# Substitutions in a minibinder against a response regulator receiver protein

The target was a response regulator receiver protein from Pseudomonadota.

Target sequence: MSQNPLISIIDDDEAVRVATESLVRSLGFGATTFASAEEFLNSARLQEISCVITDVNMPGMTGVELQSYLQAQGHNVPMIFITAFPEERTRQRVNAAGAIGFLSKPFDGGAMIQCIDKALGRDCEPTRH

Starting binder sequence: PPKSPEVLERRFEYALKFMDGVFDYLKERLGMTEEEAREWVREVYQYSDGFFDRLMEEFRRRKQ

Predicted starting complex, target first:
Amino acid sequence: MSQNPLISIIDDDEAVRVATESLVRSLGFGATTFASAEEFLNSARLQEISCVITDVNMPGMTGVELQSYLQAQGHNVPMIFITAFPEERTRQRVNAAGAIGFLSKPFDGGAMIQCIDKALGRDCEPTRH
Amino acid sequence: PPKSPEVLERRFEYALKFMDGVFDYLKERLGMTEEEAREWVREVYQYSDGFFDRLMEEFRRRKQ
Repeated sequence: MSQNPLISIIDDDEAVRVATESLVRSLGFGATTFASAEEFLNSARLQEISCVITDVNMPGMTGVELQSYLQAQGHNVPMIFITAFPEERTRQRVNAAGAIGFLSKPFDGGAMIQCIDKALGRDCEPTRH
Repeated sequence: PPKSPEVLERRFEYALKFMDGVFDYLKERLGMTEEEAREWVREVYQYSDGFFDRLMEEFRRRKQ
């Protein structure tokens, strides 16, 4: 069993999946990627996942629908949303449902890192060593 | 895995955009020297021979 937090990354764009996976692994965390919400639901071990980074607009089940589905199943895994076209209405909807973050693509690495820290329950001002 | 030239170029541009934040994290939060941080990231990217070297060359050229 891995000691590192495991972050699931869901996006139908291969470039985003691979780049985000590399970002997450560079921080020392585990990462798995999925091309769709359906692939995630069929393959992921939800009890082992510390955070989900998901695209909002995907073919099939959208990221917002995934959020609703997981909550209806009793899974309150922290979620970070990314989108090519951030809309305030969508931001308010996912935030009201408890989203950790809502970032535009291409997202800033620092902003994503802050969202990941928040999702994992780490301090906003990390202790320096 | 199938890779079009457009996909490969977008992967590179995302990675380039992330490197500043990743290096800041490794150095500021984890206390790594520049050399330690570069070696850590190289190990993460090692499955893609040549990609990391190109990435770091371009990152250094574009940094301030």

All structures and binding outcomes described here were computed predictions, and none was measured.

1. The starting design served as the first template, the best design so far, against which a variant was judged. The first variant had valine in place of Pro2, a binder loop residue with no steady target contact. It ranked worse and was set aside. No reliable binding pose emerged, and the contacts did not explain why this position mattered.

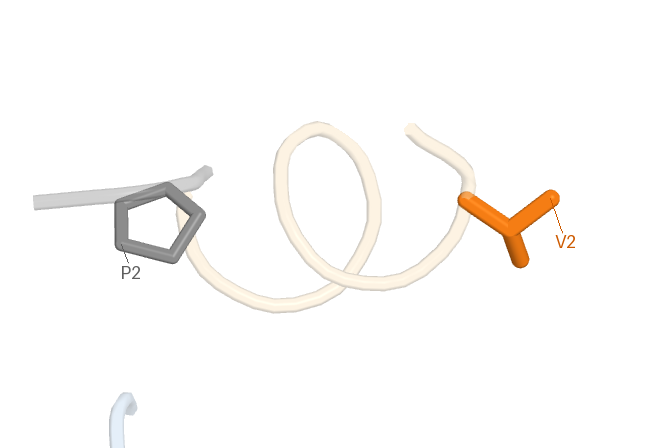
Valine (orange) in place of Pro2 (gray), overlaid on the template's pose, with no target residue (blue in other close-ups) near enough to draw. Here and below, any dashes link polar atoms that lie close in one sampled model; the description keeps to bonds found in a majority of the models.

2. Aspartate was put in place of Tyr14, which projected from the binder's first helix onto the target's Val16, Ala19, Pro106 and Phe107. This variant ranked far worse, so the template stayed. It could not be placed on the target with confidence, probably because a short, charged side chain would cover this nonpolar patch poorly and be costly to bury.

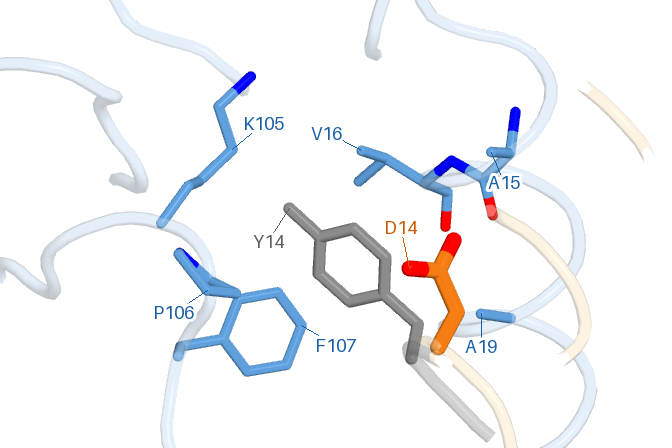
Aspartate in place of Tyr14, overlaid on the template's pose near target Val16, Ala19, Pro106 and Phe107.

3. The next variant carried glutamate in place of Val7, a first-helix residue lying against the target's Glu14 and Ala15. It ranked far worse and was dropped. The model settled on no clear pose. Repulsion between the new carboxylate and the target's Glu14 was a plausible cause.

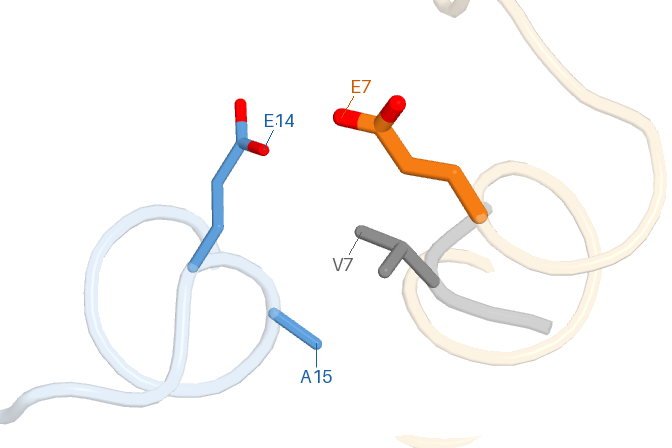
Glutamate in place of Val7, beside target Glu14 and Ala15.

4. Arginine was tried in place of Lys17, which reached from the first helix to Pro106 in a target loop. The variant ranked better and became the template. Arg17 kept the proline contact and added hydrogen bonds to the backbone of the target's Pro106 and Phe107, although the binder's Tyr47 lost its hydrogen bond to the target's Ser22. Arginine has the same charge as lysine but spreads its hydrogen-bond donors over a broad, flat group, which probably suited the exposed loop backbone.

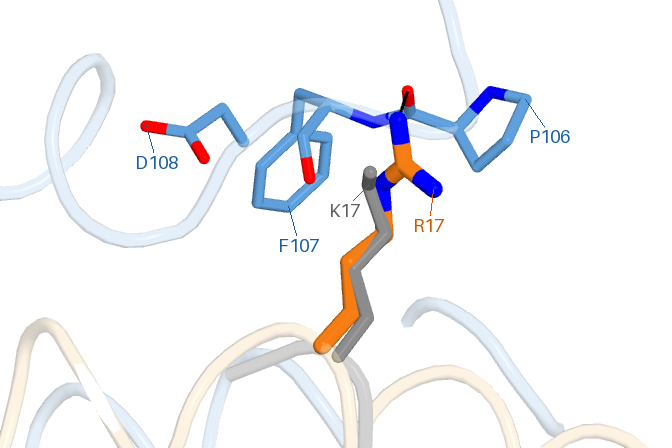
Arginine in place of Lys17, with target Pro106, Phe107 and Asp108.

5. Glutamine went in place of Glu28, late in the first helix and without a persistent partner on the target. The result ranked far worse, and Glu28 was retained. The variant's pose was uncertain. Removing the charge may have disturbed the binder itself, but the interface contacts offered no explanation.

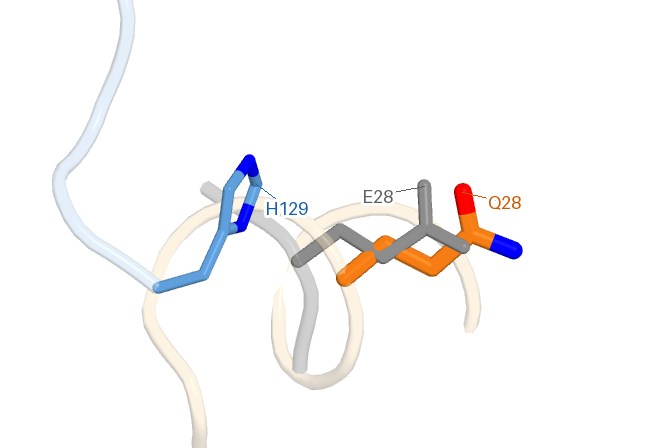
Glutamine in place of Glu28, overlaid on the template's pose near target His129.

6. This variant had alanine in place of Arg29, a first-helix residue that formed a salt bridge with the target's Asp117. It ranked better, and Ala29 joined Arg17 in the template. The alanine made no steady target contact. Elsewhere, the binder's Tyr47 settled against the target's Ser22 and regained its hydrogen bond there, while the binder's Val7 left the target's Ala15. An exposed salt bridge often contributes little in water, and releasing this one may have let the rest of the binder sit more favorably.

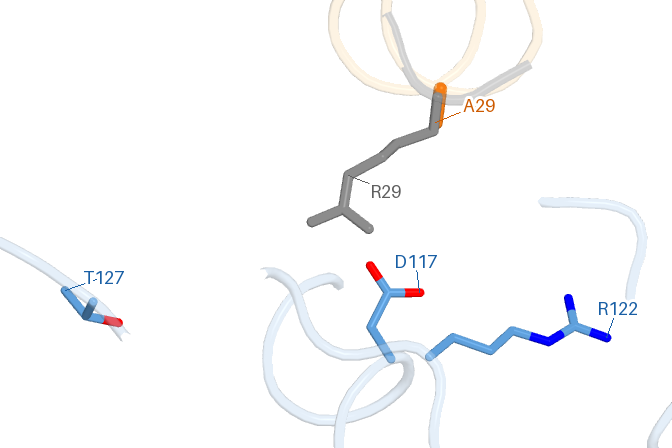
Alanine in place of Arg29, with target Asp117, Arg122 and Thr127.

7. Lysine was returned in place of Arg17, which in the current template rested against the target's Pro106. The reversal ranked far worse, so arginine stayed. No dependable pose was found. Arginine had now outranked lysine with either residue at binder position 29, suggesting that its shape and hydrogen-bonding capacity mattered beyond positive charge alone.

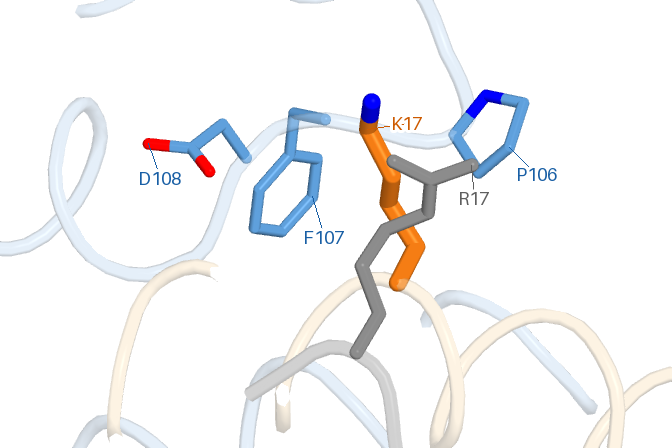
Lysine in place of Arg17, with target Pro106, Phe107 and Asp108.

8. Valine was introduced in place of Tyr14, whose ring covered the target's Val16, Ala19, Pro106 and Phe107. The variant ranked far worse and was discarded. It lacked a well-defined pose even though valine is nonpolar. The small, branched side chain probably could not span a patch that ran from a target helix to the neighboring loop.

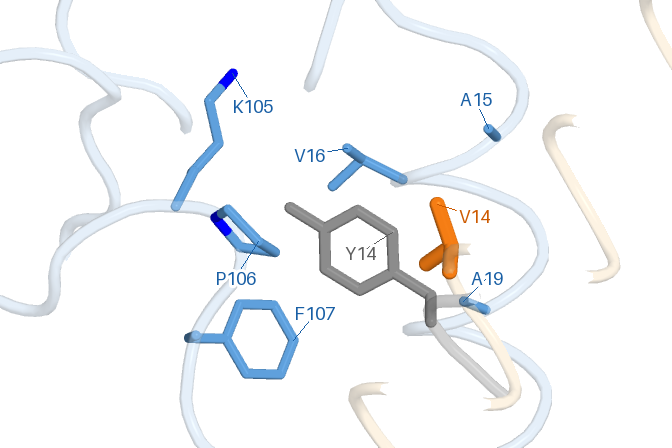
Valine in place of Tyr14, facing target Val16, Ala19, Pro106 and Phe107.

9. Another variant had tryptophan in place of Tyr25, a first-helix residue nestled against the target's Leu27 and Ile113. It ranked far worse, leaving the template unchanged. The complex was not modelled with confidence. Tryptophan preserved aromatic character, but its larger double ring may have fitted poorly against these two aliphatic side chains.

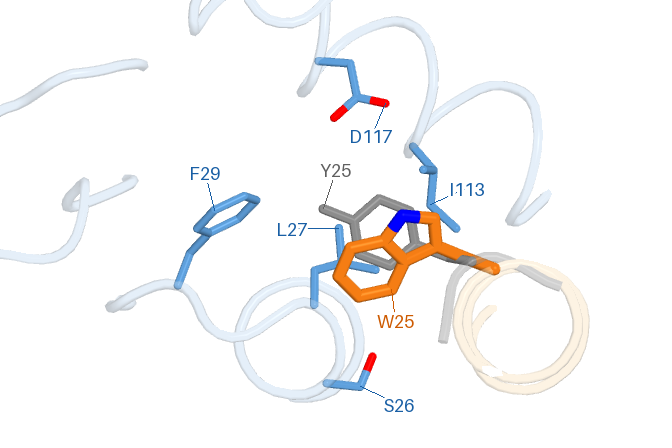
Tryptophan in place of Tyr25, overlaid on the template's pose near target Leu27, Phe29 and Ile113.

10. Asparagine was then put in place of Tyr25, opposite the same target residues, Leu27 and Ile113. This too ranked far worse and was not kept. No clear binding arrangement appeared. A short, polar amide probably offered neither the reach nor the nonpolar surface of the tyrosine ring.

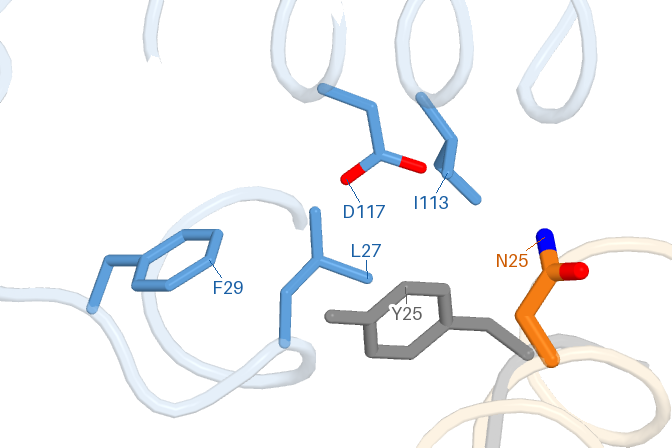
Asparagine in place of Tyr25, overlaid on the template's pose near target Leu27, Phe29 and Ile113.

11. With lysine in place of Tyr25, a flexible, charged chain replaced the ring that met the target's Leu27 and Ile113. The variant ranked far worse, and tyrosine remained. Its placement was unreliable, despite the target's acidic Asp117 lying near this site. Together, the substitutions at position 25 suggested a need for a ring of about tyrosine's size.

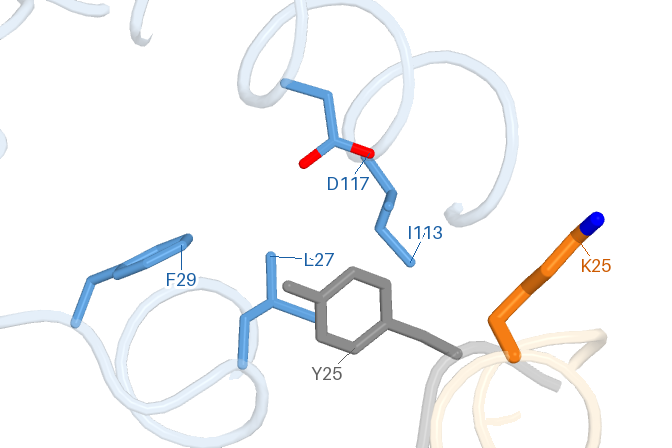
Lysine in place of Tyr25, overlaid on the template's pose near target Leu27, Ile113 and Asp117.

12. Phenylalanine was tested in place of Leu26, a first-helix residue that only grazed the target's Ser26. It ranked far worse and was not carried forward. The prediction gave no firm pose. So faint a contact explained little, though the rigid ring may have crowded the binder's own helices or the edge of the interface.

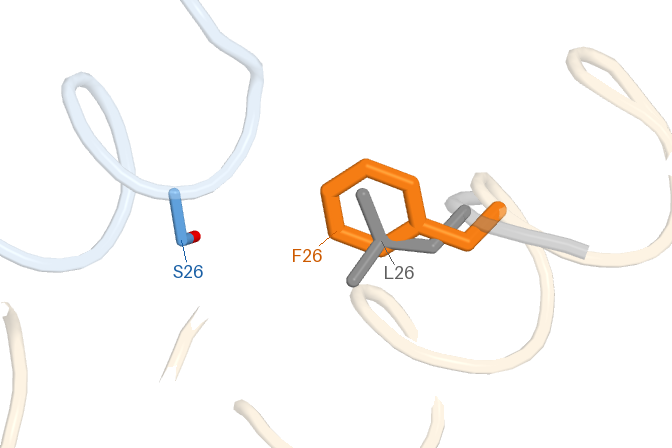
Phenylalanine in place of Leu26, beside target Ser26.

13. Alanine went in place of Phe18, which extended from the first helix onto the target's Ala19, Leu23, Phe107 and Gly109. The variant ranked far worse, so Phe18 was kept. No convincing pose remained. Trimming the side chain to a methyl group probably left a gap in the nonpolar center of the interface.

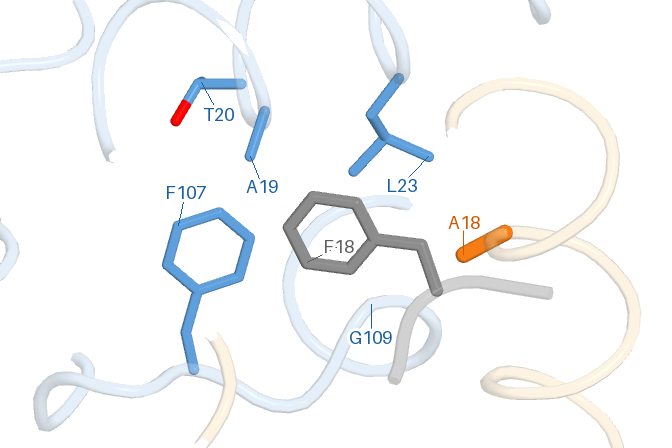
Alanine in place of Phe18, with target Ala19, Leu23, Phe107 and Gly109.

14. Phenylalanine in place of Tyr14 removed the hydroxyl from the ring that lay on the target's Val16, Ala19, Pro106 and Phe107. This variant ranked far worse, and the template kept tyrosine. The new ring touched the same residues, but the binder shifted. Its Arg17 met the target's Phe107, its Val22 met the target's Gly109, and its Phe18 formed a backbone-to-backbone hydrogen bond with that glycine. Meanwhile, its Arg10, Arg11 and Val22 lost their packing against the target's Ala15, Val18 and Ser26, respectively. The hydroxyl may have helped set the binder's position, although no hydrogen bond from it to the target was seen.

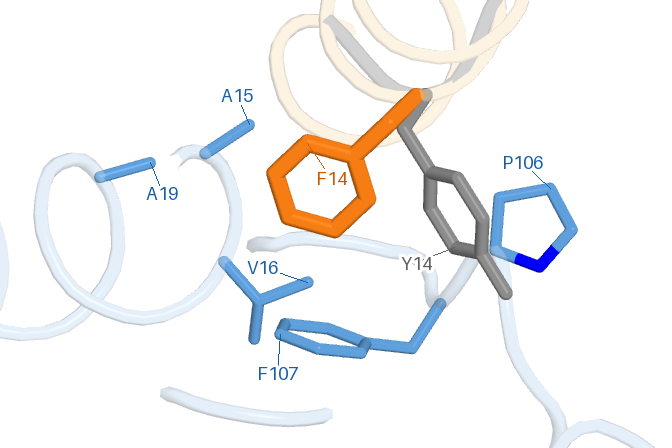
Phenylalanine in place of Tyr14, with the template overlaid on the variant's pose near target Val16, Ala19, Pro106 and Phe107.

15. Glutamine was tried in place of Tyr14, over the target patch of Val16, Ala19, Pro106 and Phe107. It also ranked far worse and was dropped. The pose was left unresolved. Glutamine offered a polar tip without a ring, and phenylalanine had offered the reverse, so the site appeared to favor tyrosine's combination of the two.

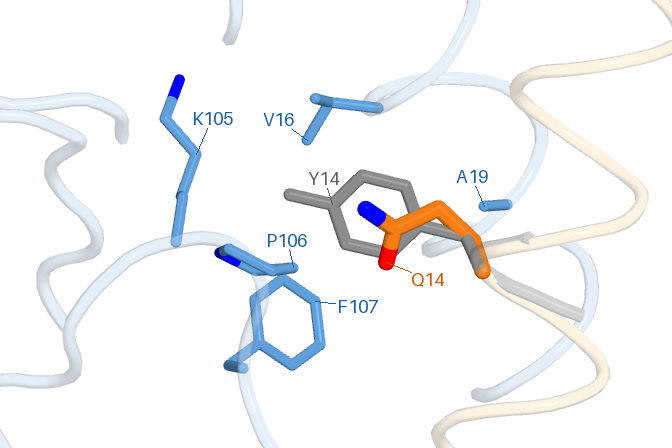
Glutamine in place of Tyr14, overlaid on the template's pose near target Val16, Ala19, Pro106 and Phe107.

16. In the binder's second helix, arginine was put in place of Tyr45, which leaned on the target's Ser22. The variant ranked far worse, and the template stood. Its position on the target was uncertain. A flexible, charged side chain was probably a poor replacement for a flat ring against this small, uncharged residue.

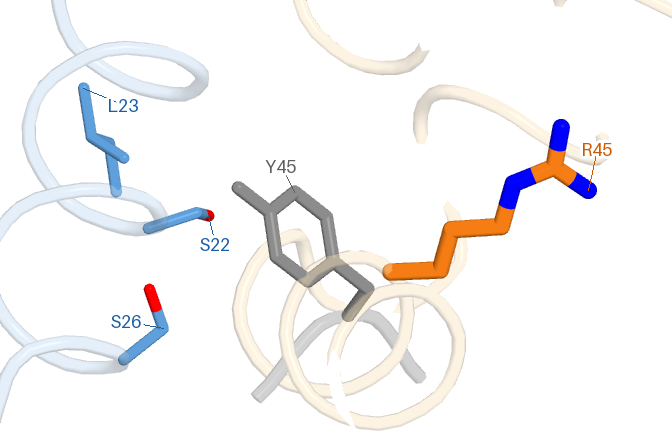
Arginine in place of Tyr45, with target Ser22, Leu23 and Ser26.

17. Histidine was introduced in place of Leu26, which made only glancing contact with the target's Ser26. The variant ranked worse, so leucine stayed. His26 formed a hydrogen bond to that serine's backbone, while the binder's Trp40 gained one to the backbone of the target's Arg25 and touched the target's Gly28. These additions may not have repaid the loss of leucine's packing within the binder. As with phenylalanine, a ring seemed less suitable here than an aliphatic side chain.

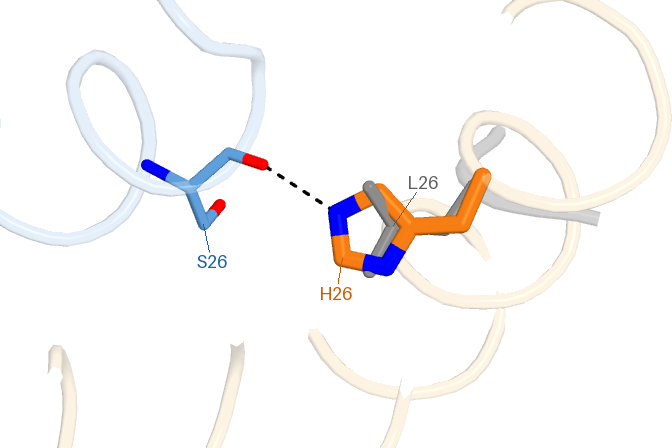
Histidine in place of Leu26, beside target Ser26.

18. The next variant had isoleucine in place of Val44, a second-helix residue in contact with the target's Ser22, Arg25 and Ser26. It ranked better and became the template, retaining Arg17 and Ala29. Ile44 lay against Ser22 and Arg25, and its backbone formed a hydrogen bond to Ser22. Neither it nor the binder's Trp40 now packed against the target's Ser26, but the binder's Tyr45 gained hydrogen bonds to that serine and to the backbone of Ser22. The extra carbon may have adjusted how the helices met, aligning these polar groups.

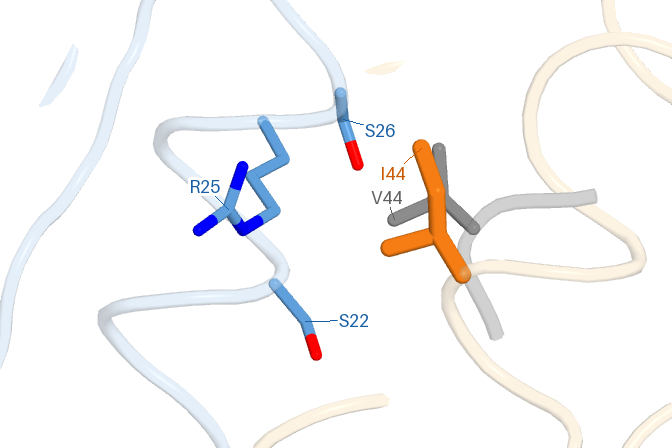
Isoleucine in place of Val44, with target Ser22, Arg25 and Ser26.

19. Arginine was returned in place of Ala29, which had no lasting contact with the target. This variant ranked far worse, and alanine was retained. The salt bridge to the target's Asp117 re-formed, and the binder's Trp40 and Ile44 pressed against the target's Ser26. However, the binder's Tyr45 lost its hydrogen bonds to the target's Ser22 and Ser26, and its Tyr47 left the target's Val18. As variant 6 had suggested, the salt bridge seemed to come at the expense of a better fit around the target's Ser22.

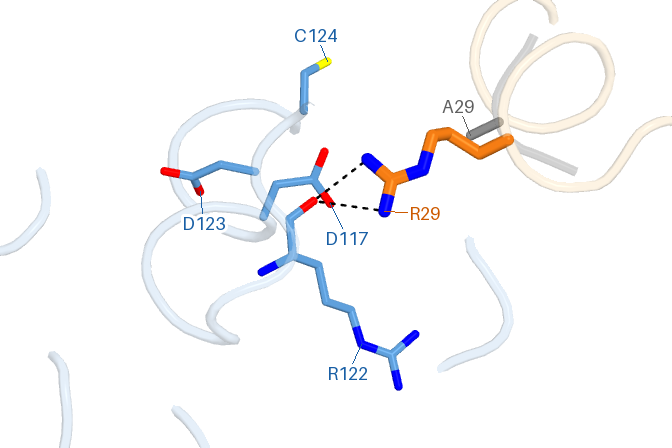
Arginine in place of Ala29, with target Asp117, Arg122, Asp123 and Cys124.

The best design was variant 18, with arginine in place of Lys17, alanine in place of Arg29 and isoleucine in place of Val44. It ranked far better than the starting design, and its interface was predicted with confidence.

Final binder sequence: PPKSPEVLERRFEYALRFMDGVFDYLKEALGMTEEEAREWVREIYQYSDGFFDRLMEEFRRRKQ

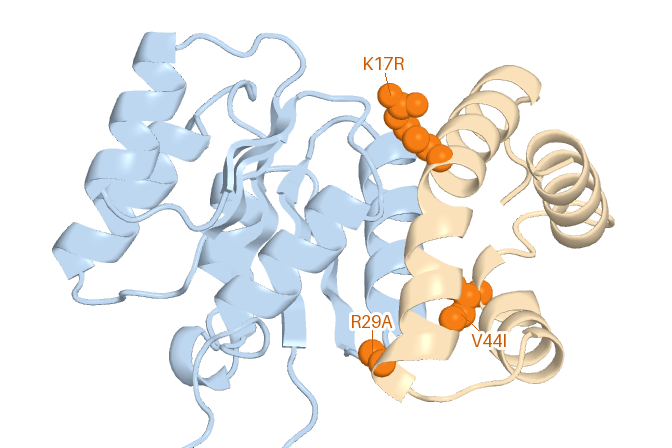
The final complex, with the target in pale blue, the binder in pale orange and the side chains that differ from the start as orange spheres.

Against this target, the predictions favored a row of aromatic side chains on the binder's first helix. Tyr14 covered the target's Val16, Ala19, Pro106 and Phe107, Phe18 filled the adjoining surface around the target's Leu23, and Tyr25 met the target's Leu27 and Ile113. Beside this row, arginine was preferred to lysine at binder position 17. The binder's Arg10 and Arg11 formed salt bridges with the target's Asp13 and Glu14 in the final model, though neither was varied.

On the second helix, the predictions favored isoleucine at position 44 and tyrosine at 45, which joined the binder's Trp40 and Tyr47 in hydrogen bonding around the target's Ser22 and Ser26. They disfavored every tested replacement of the aromatic row, even conservative ones, along with glutamate at binder position 7, rings at 26 and arginine at 29 or 45. They also favored keeping the binder's Pro2 and Glu28, for reasons the contacts did not reveal. An added salt bridge or hydrogen bond was no guarantee of stronger predicted binding, which appeared to depend on how the whole binder sat on the target.